# Nanobody mutations against Fusobacterium YaaA

Target, the S4 domain-containing protein YaaA: MKEIEKIKISTDFIKLDQFLKWVAVCDSGSEAKDIIISNKVKVNDEIEIRRGRKLYPEYKIEVFNRIFIIE

Starting nanobody (numbered sequentially, as is the target): QVQLQESGGGLVQPGGSLRLSCAASGSTSSIYSMGWYRQVPGKERELVATITRAGNANFADSARGRFTISRGNAKNTVYLQMNNLKPEDTAVYYCWSYSRSSSYGPTWGQGTQVTVSS

Folding the sequences together gives this model.
């Protein structure tokens, strides 16, 4: 049912809090942190609570009703 | 649900400018963020620019410094001003919107073609 959004990055990785701002899930790094520490985010099917988690190509991120794959 | 209508695409020479518009209708009060993807045929689509309800804008590195994004909040319209266009900006540009209350994820527009050719 949910469409997978493929997100191209121009760097080797993007940090999780930066990613959530980039895809406009939230307005700020502080909001990104609150979402992340509240167990609302999965990275590669596991709950992630570290806002600085590095996201590399082929990683999957799920938050609210959105699913992303890094490219 | 939300419906999106893009406009403003076309043919332009390198160094030129275009302004894309995307008008949202329907359940627009629930829209949290809007933005633009682009896709070259046969390639994966690329997120170009986003703007949140609070007005915070973010850009792909390929667009930073050349593109601006804004929204007309009263009409739930988002604009992409594209300046200093390059051939590599040639793509179909899709508007999207995201509502946290939606069970379906983002809504996509039908796309508008931008062609940068000398």
């Amino acid at each position: 049912m949910k469409e997978i959004e493929k997100i191209k990055i121009s760097t080797d990785f993007i940090k999780l809090d930066q990613f959530l701002k980039w895809v406009a899930v939230c307005d700020s790094g502080s909001e990104a942190k609150d979402i992340i520490i509240s167990n609302k985010v999965k990275v590669n099917d596991e709950i992630e609570i570290r806002r600085g988690r590095k996201l590399y190509p082929e990683y999957k991120i799920e938050v609210f009703n959105r699913i992303f794959i890094i490219e | 649900q939300v419906q999106l209508q893009e406009s403003g695409g076309g043919l332009v020479q390198p160094g030129g400018s275009l302004r894309l518009s995307c008008a949202a209708s329907g359940s627009t009060s629930s829209i949290y963020s809007m933005g633009w993807y682009r896709q070259v045929p046969g390639k994966e689509r690329e997120l170009v620019a986003t703007i949140t309800r609070a007005g915070n804008a973010n850009f792909a590195d390929s667009a930073r410094g050349r593109f601006t994004i804004s929204r007309g909040n009263a009409k739930n319209t988002v604009y992409l001003q594209m300046n200093n266009l390059k051939p590599e900006d040639t793509a179909v540009y899709y508007c999207w919107s995201y509502s946290r209350s939606s069970s379906y994820g983002p809504t996509w527009g039908q796309g508008t073609q931008v062609t940068v050719s000398s």

Every structure here is predicted, and every binding outcome is computed from those structures rather than measured.

## CDR1, CDR2 and the target's Ala24–Asp27 loop

Step 1. What do the nanobody mutations Tyr32→Phe in CDR1 and Pro106→Leu in CDR3 do?

Result: They are predicted to strengthen binding. Phe32 gives up tyrosine's hydrogen bonds to target Asp27 but lies along the whole Ala24–Asp27 loop, whose partly nonpolar surface may suit a plain ring. Leu106 keeps proline's contact with target Glu5 and loses the one with Arg66. Either mutation could be responsible, and both enter the template, the best design so far, on which each new step builds.

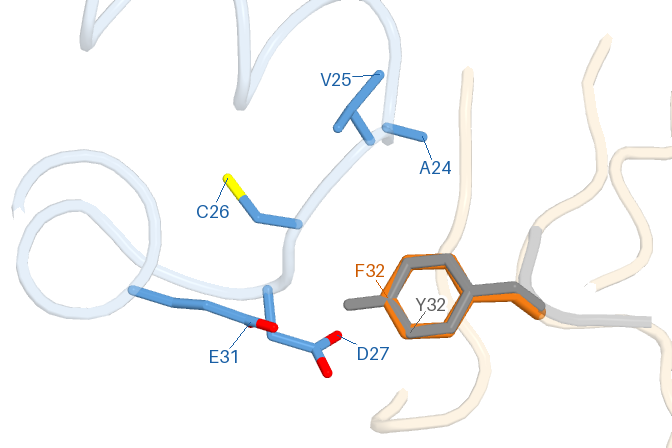
Tyr32→Phe beside target Ala24–Asp27 and Glu31, with the old side chain gray, the new one orange and target residues blue. Here and below, any dashes link polar atoms that lie close in one sampled model; only those that persist from model to model count as bonds in the text.

Step 2. How does the template respond to Thr52→Leu and Phe59→Tyr in CDR2?

Result: The pair is predicted to weaken binding and is dropped. Leu52 touches target Ala24, Cys26 and Asp27 but cannot make threonine's hydrogen bond to Asp27. Nanobody Ser33, Thr50 and Asn56 also lose contacts, suggesting that leucine crowds the site. Either ring at 59 only grazes target Trp22.

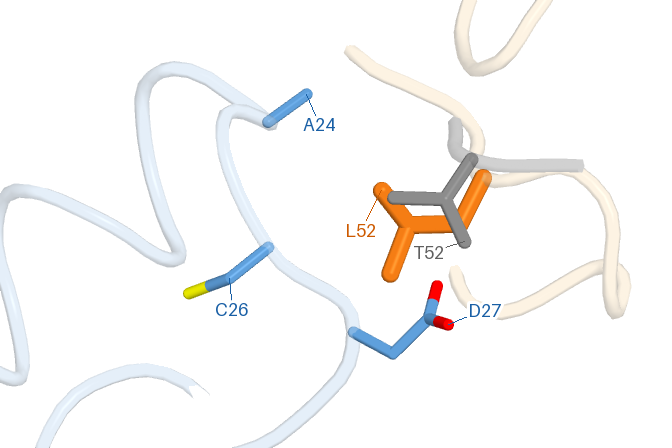
Thr52→Leu with target Ala24, Cys26 and Asp27.

Step 3. What follows from Ser33→Thr in CDR1 with Asn56→Tyr in CDR2?

Result: The pair is predicted to weaken binding greatly, so the template stays. Ser33 and Asn56 hydrogen-bonded to the target backbone at Ala24 and Asp27, respectively. Larger side chains may not fit so close to the loop, but the variant cannot be placed reliably enough to tell.

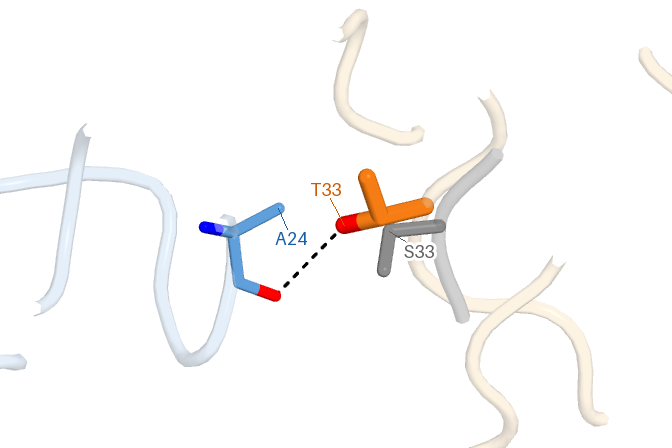
Ser33→Thr with target Ala24.

Step 4. What happens when Ala54→Asn in CDR2 accompanies Phe59→Tyr?

Result: This combination is predicted to strengthen binding, and both mutations are kept. Ala54 hardly reached target Asp27, whereas Asn54 rests against it and forms a hydrogen bond, a natural role for an amide beside a carboxylate. Tyr59 remains peripheral, making Asn54 the likelier, though unproven, contributor.

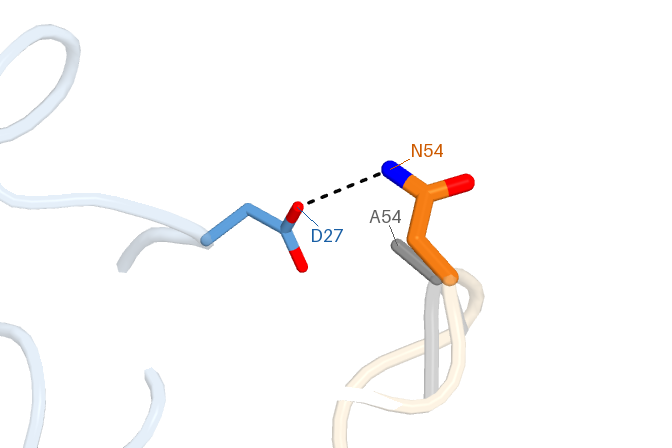
Ala54→Asn with target Asp27.

## CDR3 and the CDR2 edge near target Lys21

Step 5. What is the effect of Tyr59→Phe with Arg100→Tyr in CDR3?

Result: Predicted binding is about the same, and neither is kept. Arg100's salt bridge with Glu31, on a target helix, gives way to tyrosine packing against target Val25 and Phe64, which may compensate. Both residues hydrogen-bond to the Val25 backbone. Position 59 still only brushes target Trp22.

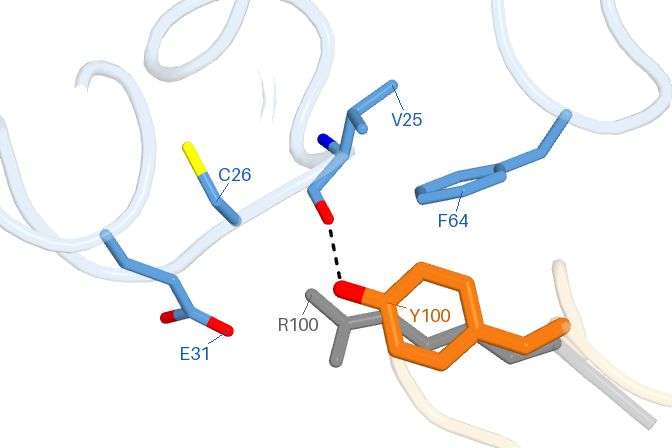
Arg100→Tyr with target Val25, Cys26, Glu31 and Phe64.

Step 6. How do Asn58→Asp and Tyr59→Phe, both in CDR2, fare?

Result: They leave predicted binding essentially unchanged, and the template stands. Asp58 still packs against target Trp22 but loses asparagine's hydrogen bond to the backbone of target Lys21, without gaining a salt bridge. Phe59 stays marginal. A new contact between nanobody Tyr98 and target Val25 may offset the loss.

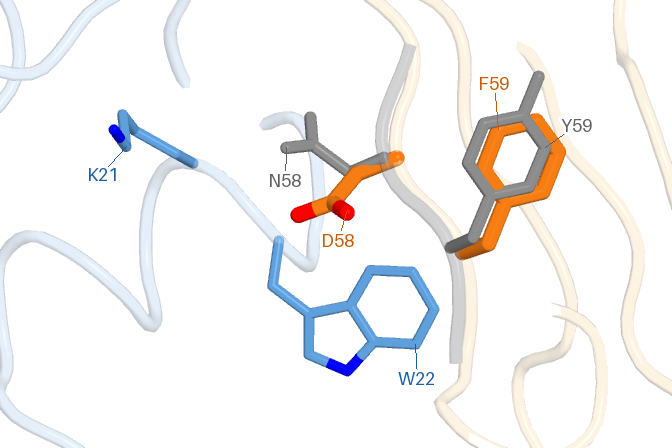
Asn58→Asp and Tyr59→Phe with target Lys21 and Trp22.

Step 7. What comes of Ser103→Phe and Tyr104→Leu in CDR3?

Result: Together they are predicted to strengthen binding, and both join the template. The old residues skimmed target Asn65. The new ones skim target Lys2, with Phe103 also near Asn65, while nanobody Phe32 and Tyr98 each lose a contact. These changes do not explain the gain.

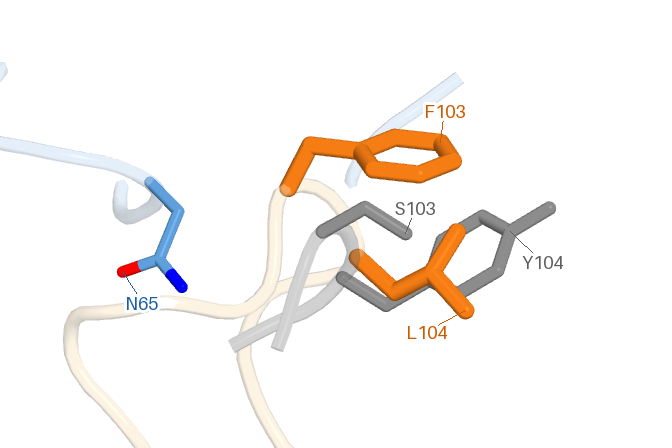
Tyr104→Leu and Ser103→Phe with target Asn65.

Step 8. What do Asn56→Arg and Tyr59→Asp do in CDR2?

Result: They are predicted to weaken binding sharply and are discarded. Asn56 hydrogen-bonded to both the backbone and side chain of target Asp27. Arg56 keeps only the backbone bond, adds packing, and brings a positive charge near target Lys21. Repulsion is a plausible cause, although Asp59, which like tyrosine scarcely meets target Trp22, may also contribute.

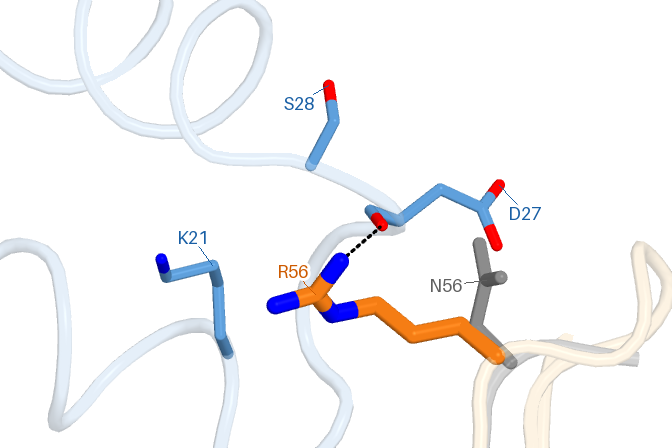
Asn56→Arg with target Lys21, Asp27 and Ser28.

Step 9. How does Asn58→Glu combine with Tyr98→Phe in CDR3?

Result: The two are predicted to strengthen binding and are carried forward. Glu58 replaces asparagine's backbone hydrogen bond with a salt bridge to target Lys21 and still packs against Trp22. Its extra carbon probably supplies the reach that Asp58 lacked. Phe98 loses tyrosine's hydrogen bond to target Asn65, retains Arg66, and adds hydrophobic contacts with Val25 and Phe64. Both changes make chemical sense, and this step cannot separate them.

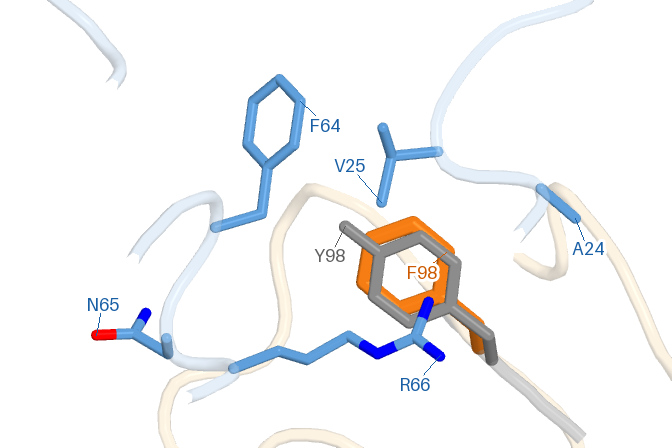
Tyr98→Phe with target Ala24, Val25, Phe64, Asn65 and Arg66.

## CDR1 and the surrounding loops

Step 10. What happens with the reversions Phe32→Tyr and Phe103→Ser?

Result: Predicted binding holds roughly level, and the template is retained. Tyr32 packs against less of the target loop but hydrogen-bonds to the Asp27 backbone and to Glu31, perhaps an even trade. Nanobody Thr52 loses its bond to Asp27. Serine at 103, like phenylalanine, makes only glancing contact with target Lys2 and Asn65.

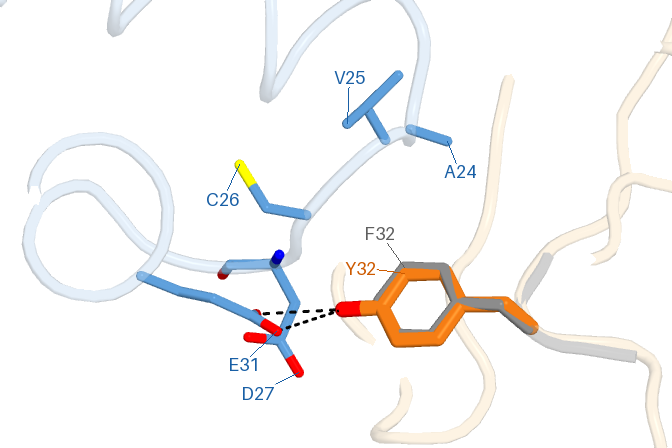
Phe32→Tyr with target Ala24–Asp27 and Glu31.

Step 11. How does the template take Ser33→Asn with Glu58→Tyr?

Result: The pair is predicted to weaken binding substantially and is set aside. Tyr58 lies against target Lys21 and Trp22 but cannot form glutamate's salt bridge. Asn33 preserves serine's contacts with target Ala24 and adds a hydrogen bond to Asp27, yet neighboring Phe32 loses its packing on Ala24, Val25 and Cys26. The added bond may come at the cost of displacing that ring.

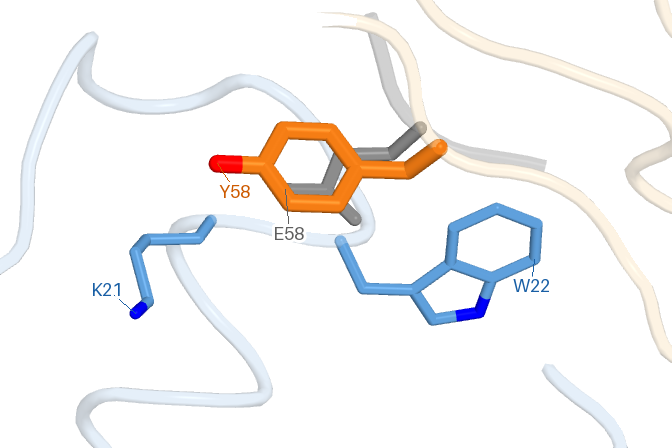
Glu58→Tyr with target Lys21 and Trp22.

Step 12. What about Ser33→Gln with Leu104→Phe?

Result: This pair is predicted to weaken binding severely, and neither mutation survives. No dependable bound arrangement emerges, so the new contacts are unknown. Ser33 sat directly against target Ala24, while Leu104 hardly met target Lys2, making crowding at 33 the more natural suspicion.

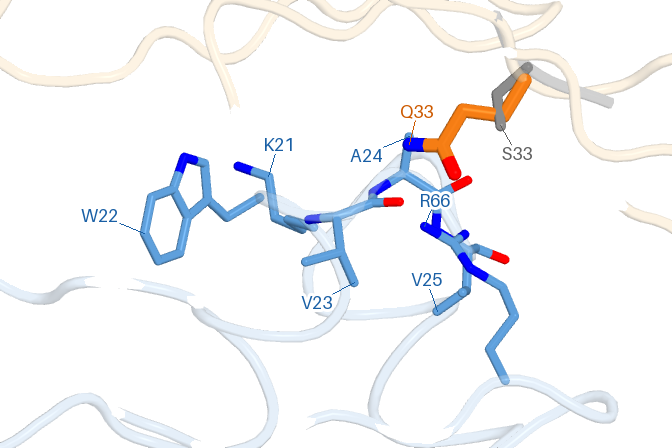
Ser33→Gln, overlaid on the template's pose, with target Lys21–Val25 and Arg66.

## CDR3, CDR2 and the target's strands and loops

Step 13. What do Leu104→Ser and Leu106→Thr do?

Result: They are predicted to weaken binding greatly, and both leucines remain. Ser104 trades a faint contact with target Lys2 for hydrogen bonds to the Phe64 backbone and Asn65, while nanobody Ser102 loses its own bond to Asn65. In this template Leu106 packs against Glu5 and Arg66 on the target's strands, which the shorter Thr106 barely reaches. The new polar contacts apparently fail to repay the losses.

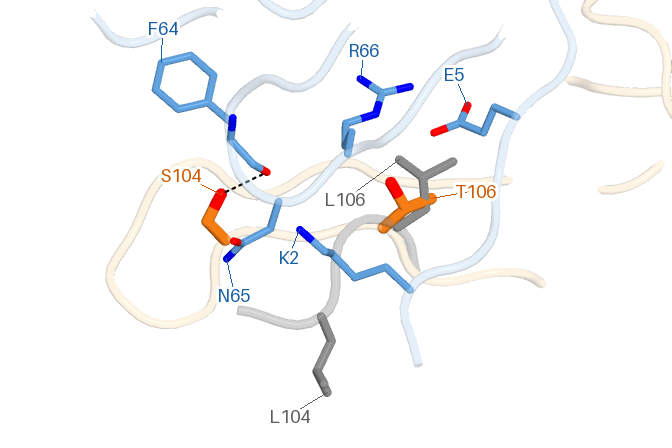
Leu106→Thr and Leu104→Ser with target Lys2, Glu5, Phe64, Asn65 and Arg66.

Step 14. What is the effect of Glu58→Asn with Phe103→Ser?

Result: The predicted difference is negligible, so the template stays. Asn58 swaps the salt bridge to target Lys21 for a backbone hydrogen bond and keeps the Trp22 contact. Position 103 remains peripheral. This suggests that the salt bridge is optional, and that Phe98 may have mattered more in step 9.

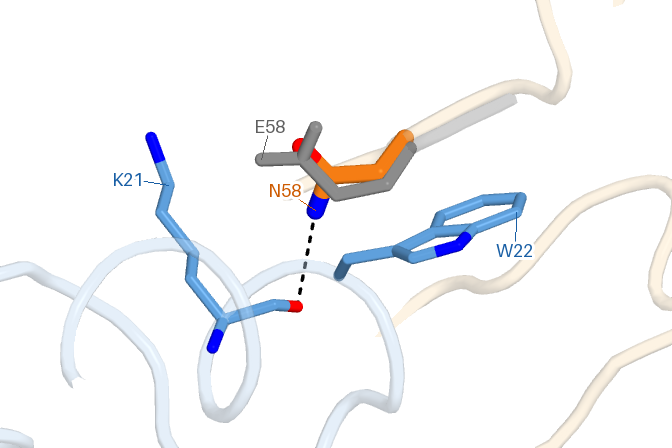
Glu58→Asn with target Lys21 and Trp22.

Step 15. How do Thr52→Tyr and Phe98→Leu fare?

Result: A large loss is expected: they are predicted to weaken binding and are rejected. The variant has no trustworthy placement on the target. Tyrosine may be too bulky for threonine's spot against target Ala24 and Asp27, and leucine may not span Val25, Phe64 and Arg66 as phenylalanine did.

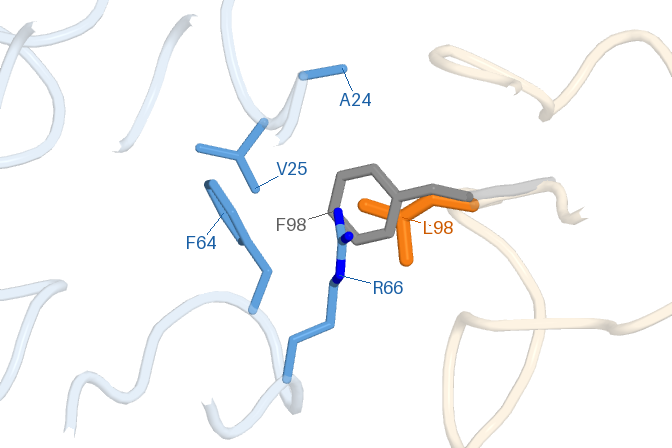
Phe98→Leu, overlaid on the template's pose, with target Ala24, Val25, Phe64 and Arg66.

Step 16. What follows from Thr52→Val with Gly105→Phe in CDR3?

Result: These mutations are predicted to weaken binding and are not adopted. Valine matches threonine's shape and keeps the packing against target Ala24 and Asp27, but lacks the hydroxyl that bonded to Asp27. Nanobody Asn54 loses its Asp27 bond too. Gly105 brushed target Asn65 and Arg66, whereas Phe105 finds no lasting partner. The lost bonds may explain the decline, though replacing glycine could also reshape CDR3.

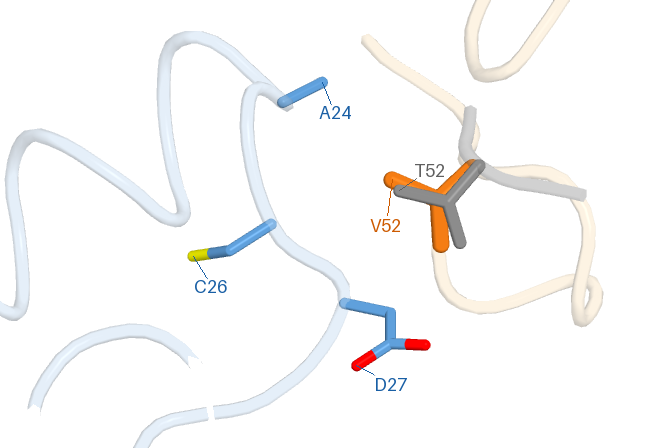
Thr52→Val with target Ala24, Cys26 and Asp27.

## The whole interface

The best design is the template from step 9, carrying Tyr32→Phe, Ala54→Asn, Asn58→Glu, Phe59→Tyr, Tyr98→Phe, Ser103→Phe, Tyr104→Leu and Pro106→Leu. It is predicted to bind far more strongly than the starting nanobody, with a confidently modelled interface.

Final sequence: QVQLQESGGGLVQPGGSLRLSCAASGSTSSIFSMGWYRQVPGKERELVATITRNGNAEYADSARGRFTISRGNAKNTVYLQMNNLKPEDTAVYYCWSFSRSSFLGLTWGQGTQVTVSS

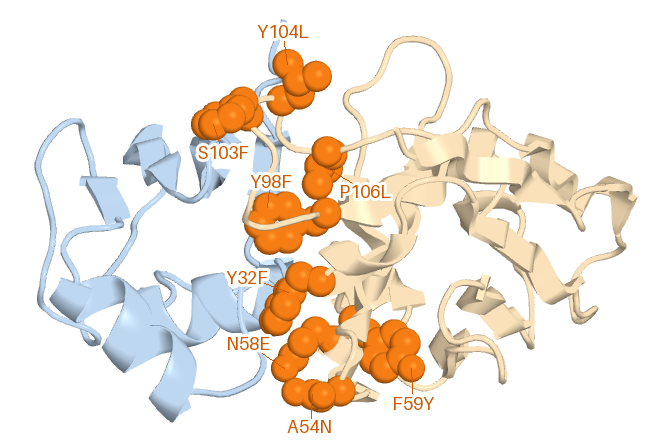
The final complex, with the target pale blue, the nanobody pale orange and side chains that differ from the start as orange spheres.

Because mutations came in pairs, each position's preference is an inference. Along the target's Ala24–Asp27 loop, the predictions favor an aromatic ring at nanobody position 32, a small serine at 33, and hydrogen-bonding partners for Asp27 in Thr52 and Asn54.

On the neighboring target helix, nanobody Leu47 and Thr50 cover Trp22 and Val23, while glutamate or asparagine at 58 engages Lys21. In CDR3, the predictions favor Phe98 against target Val25, Phe64 and Arg66, and Leu106 against Glu5 and Arg66. Position 100 accepts arginine or tyrosine, and 103 appears tolerant. Untested framework residues complete the interface, including nanobody Tyr37, Glu44 and Arg45, which pair with target Glu5, Lys6 and Glu3, respectively.

The predictions argue against enlarging Ser33, replacing Thr52 with nonpolar or bulky residues, putting bulk or positive charge at 56 near target Lys21, and shrinking the hydrophobic side chains at 98, 104 and 106. They also give no support to adding a hydrogen bond at the expense of established packing.